Designing a minibinder against phosphinothricin acetyltransferase

A phenylalanine on a helix is our landmark on bacterial phosphinothricin acetyltransferase, the target. The site extends from it across a strand and a charged loop to another helix bearing histidine and tyrosine.

Target sequence: MHIRPVHISDAQAICDIYNHYVINTAISFEQHPVTAEDMARRITEISSQYPWLVAETDTGVVGYAYATGWRGRPAYRHTVESTIYLRADTLRGGIGKPLYTALLDELRARQFHAVVGCIALPNPASVAFHERCGFRKVAHFSEVGRKFEQWLDAGFWEVRL

Starting minibinder, 80 residues: VIAPSGKLTKKQKKRQRKGALEYQRFRAKSAGLSLSDETIEEIRREARRILAANDDAAVAFAALSRFFRRLKRRLRRASQ

This is the structural model for those sequences.
């Protein structure tokens, strides 16, 4: 497994990972799949300011993780929101923790102060995973999302760098 | 985020069957292509077979991923 910065040519592989979750699950609140063109635009915009990493094996890109600004007002500029997705067939392959740790190390090296992850609930696997990576639960919002004709909760986990 | 692990419910399996075809059509359309009726029926058949055979999410997702990797290679070769 190799962890590296994203390349724009990764856009379709990242879409194939993300859109699986968009279409088939409620863990992304995105309603519609993202095109490779839109993903390439997201990659360009985000990676100009924040780290975006991919994990790669001989079967291609197997996961990605990135940060974005958490909130728009300038006082929040030292806090980022982190995102991680793994290709569904690699969930038991032990790639999540090394990938997320690499993102946190890069954020620390860039002197960010705090990282917030948003988890659509229930999701015990993601909760356990974030807590193993040092995050702690800081908020639970009931029925703030809607997908598949269901109201959905969102929780927030935080780690200080 | 990490996908739910463990046993897929009947509702989750139904969503996965619909989503398999939905995404492949979306992907083809974004590339300026359409799927043949044979490919559409193959996706429906294989997704149903895999999900009927596997309750464990990790096993089911691995099997679906293998099928879709083969399908993508085949569709790419056909477009060359």

The binder's N-terminal loop places Ile2 against that landmark, target Phe129, while binder Val1 forms a backbone hydrogen bond with target Ile84. The binder's first and third helices supply the remaining contacts. Every structure here, and every verdict on binding, is computed rather than measured. Each step is compared with the working design, meaning the best so far.

Q: True or false: Ser30Gln/Ala58Glu/Ser65Asp/Lys72Met would cost the binder some predicted binding.

A: False; it gains predicted binding and becomes the working design. On the third helix, Ala58 only rests against target Arg92, whereas Glu58 forms a salt bridge with it and hydrogen bonds to the backbone of target Leu91 and Arg92. That may outweigh the apparent costs: Asp65 trades a hydrogen bond with target Asp89 for a like-charge pairing, and Met72 gives up a salt bridge to target Asp16. Position 30 still just grazes target Thr35. No mutation can be credited alone.

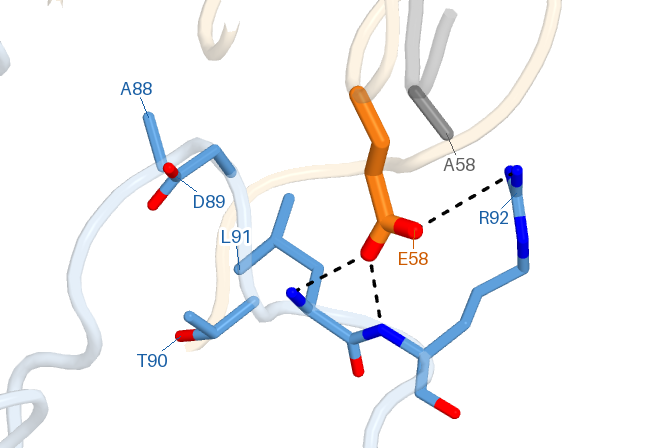
Ala58Glu beside target residues Ala88 to Arg92, with the old side chain gray, the new one orange and the target blue. Here and below, any dashes link polar atoms that lie close in one sampled model; some don't hold up in repeat predictions, and the text doesn't count them.

Q: Is the Arg15Gly/Gly19His/Tyr23Lys variant a stronger binder than the working design?

A: No, it is predicted to be far weaker, with no reliable placement on the target. On the first helix, Arg15 lies against target Asn24 and Phe148, and Tyr23 hydrogen bonds to target Asp16 and Asn19. Losing these side chains could hurt, as could crowding a histidine in where Gly19 skims target Ile23 and Asn24.

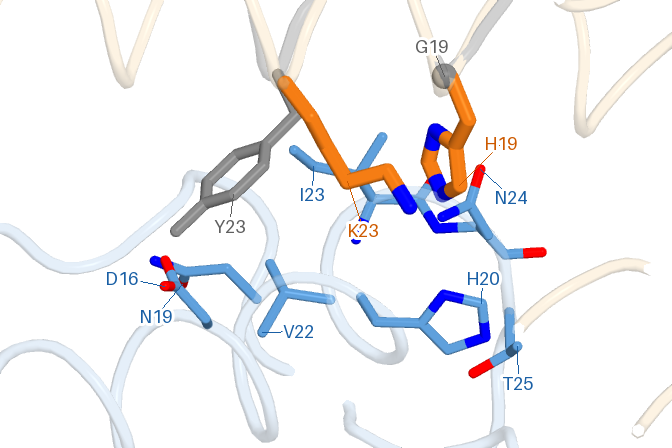
Tyr23Lys and Gly19His, laid onto the earlier pose, near target Asp16, Asn19, Ile23 and Asn24.

Q: Where does the Gly6Glu variant land relative to the working design?

A: On par in predicted binding, so Gly6 stays. This loop glycine brushes target Arg92. Glutamate could in principle pair with that arginine, but it makes no lasting contact.

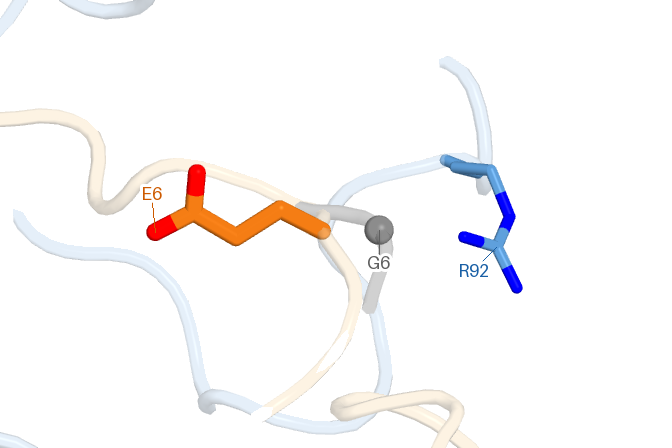
Gly6Glu with target Arg92.

Q: Would Ala3Met/Pro4Gln/Arg15Tyr/Phe26Thr be considered an affinity-maturing change?

A: No, it sharply erodes predicted affinity, and no dependable bound structure emerges. In the working design, Ala3 touches target Tyr21, Pro4 lies near target Leu91, Arg15 meets target Asn24 and Phe148, and Phe26 covers target Pro33, Val34 and Thr35. A bulkier, less rigid loop or the loss of Phe26's broad ring might be responsible, but the effects cannot be separated.

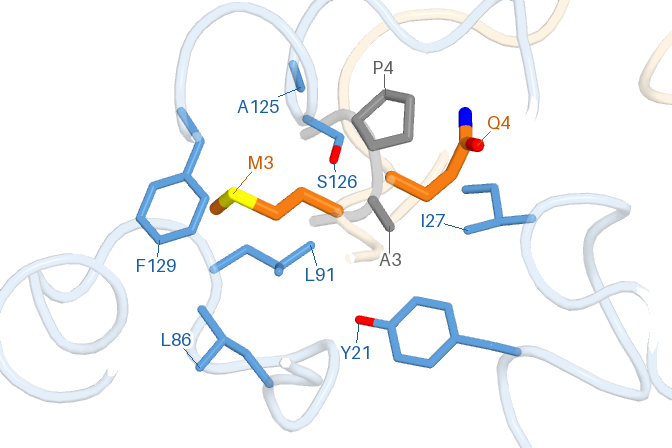
Ala3Met and Pro4Gln among target Tyr21, Ile27, Leu91 and Phe129.

Q: How does Glu58Gln alter the way the binder recognises the target?

A: Predicted recognition improves, and Gln58 is carried forward. The neutral amide stays against target Leu91 and Arg92 but loses the salt bridge and backbone hydrogen bonds. Elsewhere, binder Pro4 gains contact with target Ile27, and binder Tyr23 with target His20. Shedding a negative charge near target Asp89 may help, and the salt bridge appears dispensable in this setting.

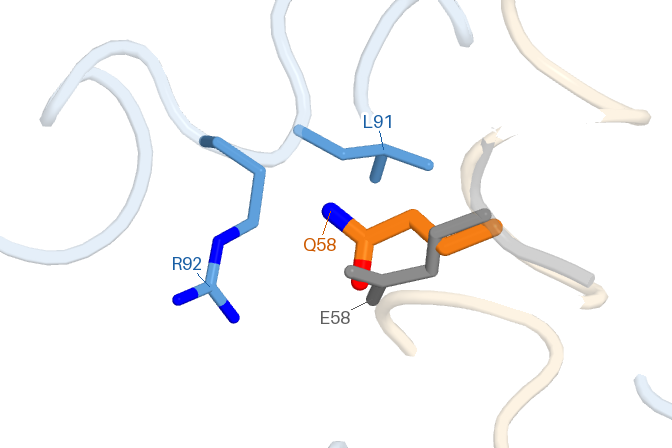
Glu58Gln beside target Leu91 and Arg92, with the old binder laid onto the new pose.

Q: Would ordering Glu22Arg give us a better binder than we have now?

A: No, the prediction is a far worse binder. Glu22, on the first helix, leans on target Ile23, which arginine hardly reaches. Binder Tyr23 also loses its contact with target His20 and its hydrogen bond to the backbone of target Asp16, suggesting that the helix sits less well in this variant.

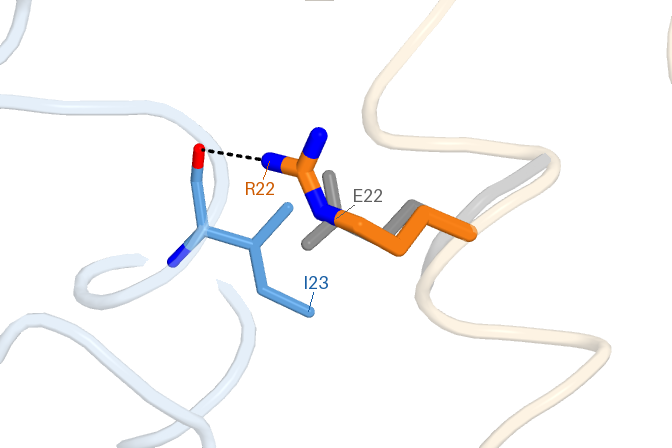
Glu22Arg next to target Ile23.

Q: True or false: Thr9Ser would cost the binder some predicted binding.

A: True, and the predicted loss is large. Neither residue at this loop position holds a contact with the target, so the contacts offer no explanation. Threonine's extra methyl group might help shape the binder's own loop.

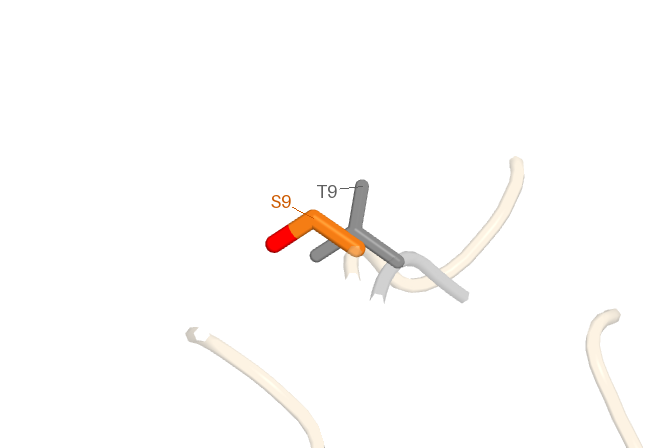
Thr9Ser, with no target residue close enough to draw.

Q: Is the Ile2Ser variant a stronger binder than the working design?

A: No, it is modelled as much weaker. Ile2 nestles against target Leu86, Ser126 and Phe129. Serine loses all of that packing and makes only a backbone hydrogen bond to target Asn123. A small polar side chain probably leaves this largely greasy patch unfilled.

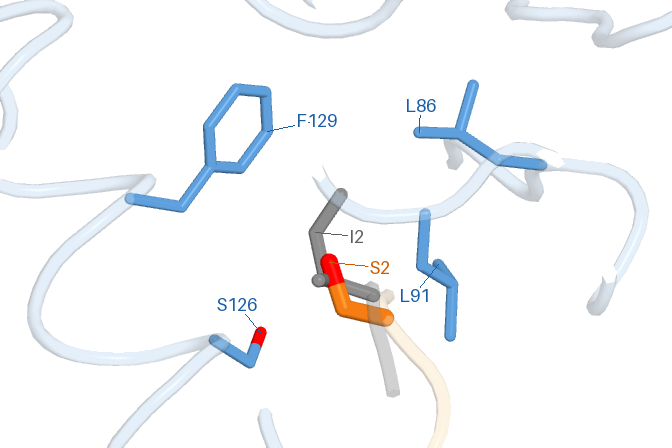
Ile2Ser among target Leu86, Leu91, Ser126 and Phe129.

Q: Where does the Ile2Leu variant land relative to the working design?

A: Far below it in predicted binding. Leucine still reaches target Leu86, Ser126 and Phe129, but its backbone hydrogen bond goes to target Asn123 instead of Tyr21. Binder Phe26 also parts from target Val34, and binder Gln58 from target Arg92. Hydrophobicity alone seems insufficient; isoleucine's branching near the backbone may matter.

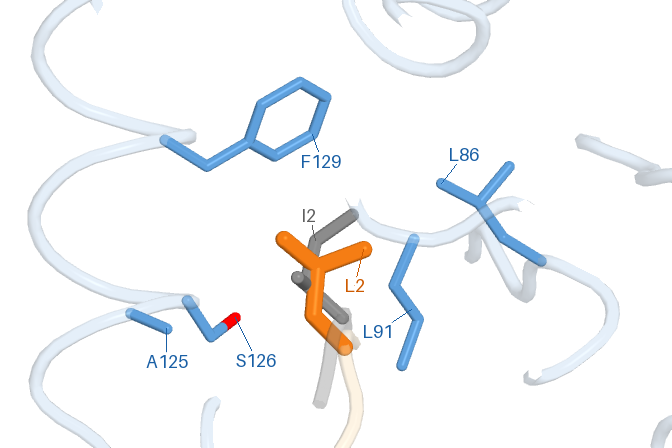
Ile2Leu among target Leu86, Ala125, Ser126 and Phe129.

Q: Would Ala62Ser count as an affinity-maturing mutation?

A: No, it erodes predicted affinity. Ala62, on the third helix, lightly touches target Ala88 and Asp89. Serine adds a hydrogen bond to the Ala88 backbone, but binder Glu22 and Tyr23 lose contacts on the other helix. The new bond may not repay that disturbance.

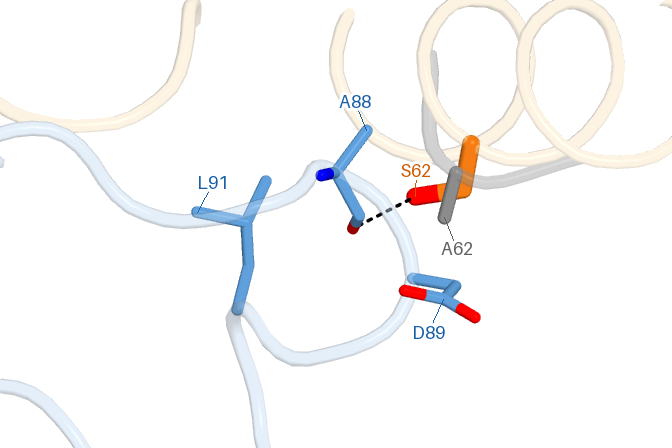
Ala62Ser near target Ala88, Asp89 and Leu91.

Q: How does Gln16Met/Glu22Arg/Gln58Glu alter recognition of the target?

A: Computed recognition improves, making this the working design. On the first helix, Met16 settles against target Asn24, which glutamine only skims, while Arg22 loses hold of target Ile23. Glu58 restores the salt bridge to target Arg92, and binder Phe61 gains a backbone hydrogen bond to target His20. Arg22 and Glu58 each fare worse in the earlier single comparisons, so either methionine compensates or the mutations act differently together.

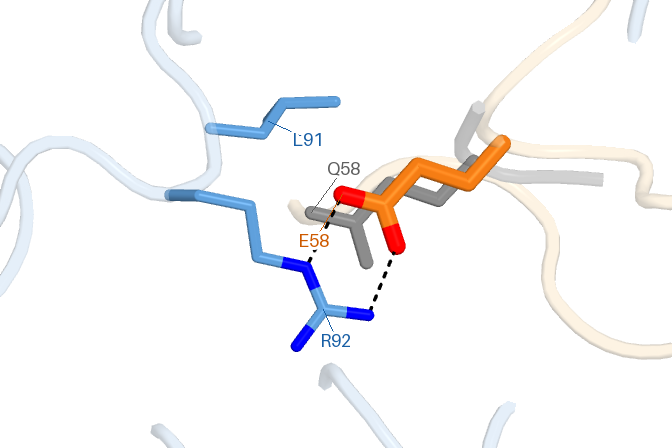
Gln58Glu beside target Leu91 and Arg92.

Q: Would ordering Phe61Val give us a better binder?

A: No, a worse one is expected. From the third helix, the Phe61 ring spans target His20, Tyr21, Asn24, Thr25, Ala88 and Leu91. Valine keeps only the contacts with His20, and is presumably too short to bridge these parts of the site.

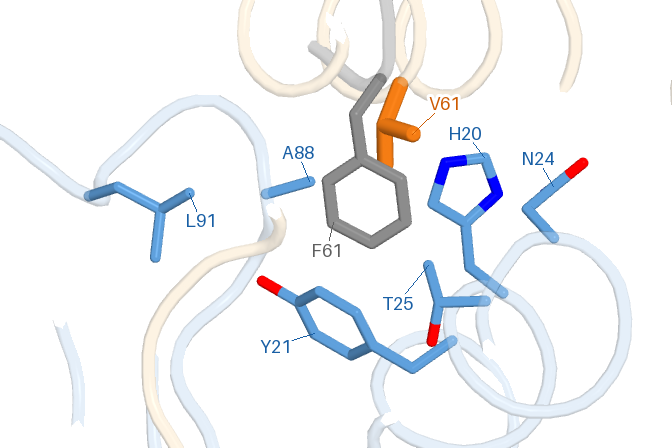
Phe61Val among target His20, Tyr21, Asn24, Thr25, Ala88 and Leu91.

Q: True or false: Ala3Leu would cost the binder some predicted binding.

A: True, a great deal of it. Both residues touch target Leu91, but with leucine, binder Val1 loses its contact with target Ile27 and its backbone pairing with target Ile84. The extra bulk probably levers the N-terminus off the strand.

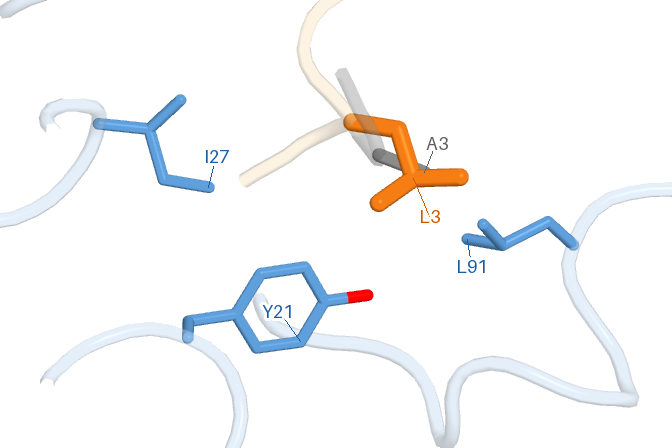
Ala3Leu near target Tyr21, Ile27 and Leu91.

Q: Is the Phe68His variant a stronger binder than the working design?

A: Yes, it is predicted to be stronger, and we keep it. Phe68, on the third helix, presses on target His20, whereas histidine scarcely meets it. Binder Tyr23 regains its contact with His20 and its bond to the backbone of target Asp16, and binder Arg22 reaches target Ile23. The smaller, more polar ring may let the first helix settle.

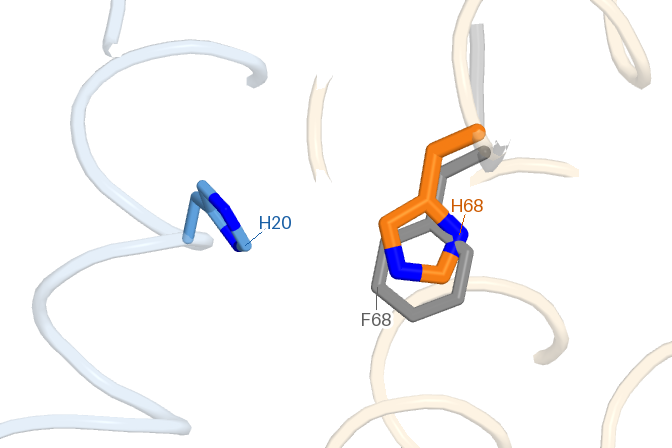
Phe68His beside target His20.

Q: With His68 in place, where does Phe61Val land relative to the working design?

A: Below it in predicted binding, so Phe61 stays. Valine preserves the backbone hydrogen bond to target His20 but loses the ring's packing against target His20, Tyr21, Asn24, Thr25 and Ala88. The same result in both settings suggests that the ring itself matters.

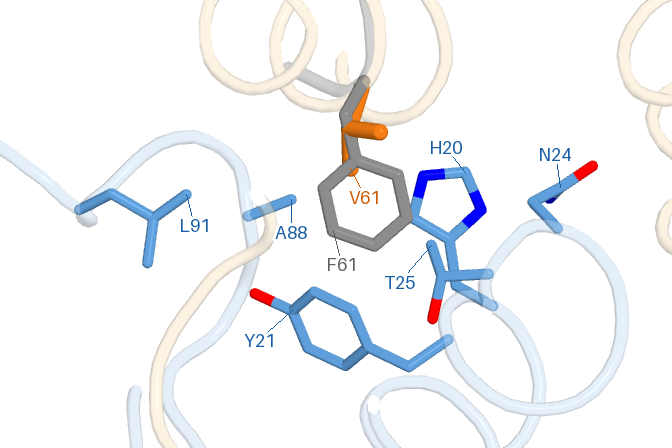
Phe61Val with target His20, Tyr21, Asn24, Thr25, Ala88 and Leu91.

The best design overall is Gln16Met/Glu22Arg/Ser30Gln/Ala58Glu/Ser65Asp/Phe68His/Lys72Met. Its predicted binding is far better than the starting design's, and its interface is modelled with confidence.

Final sequence: VIAPSGKLTKKQKKRMRKGALRYQRFRAKQAGLSLSDETIEEIRREARRILAANDDAEVAFAALDRFHRRLMRRLRRASQ

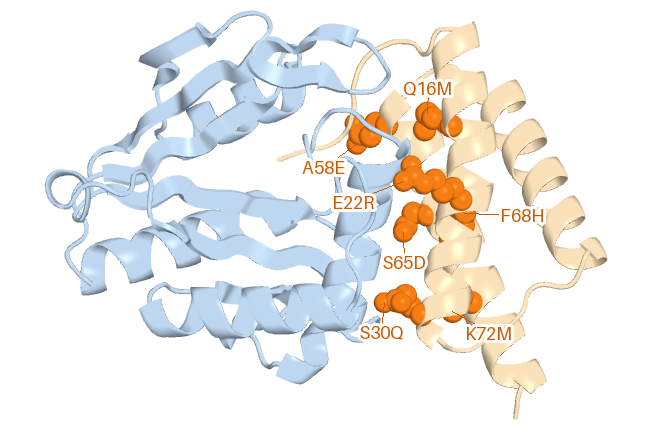
The whole final complex, with the target pale blue, the binder pale orange and side chains that differ from the start as orange spheres.

What, then, does this target want? At the binder's N-terminus, the predictions favor Val1 paired with the target strand, isoleucine specifically at position 2 against target Phe129, and a small residue at position 3. They also prefer threonine to serine at position 9, away from the interface.

On the first helix, the favored designs keep aromatic Tyr23 against the target helix around His20, Phe26 over target Pro33 to Thr35, and Arg15 on target Phe148, although these are changed only in groups. On the third helix, the predictions favor a large aromatic at 61, alanine over serine at 62, and histidine over phenylalanine at 68. Position 58 suits a long polar side chain against target Leu91 and Arg92, with charge apparently optional.

The predictions argue against replacing Ile2, enlarging Ala3, shrinking Phe61, or introducing Arg22 on its own. They also suggest weighing any new hydrogen bond or salt bridge against what shifts elsewhere in the interface.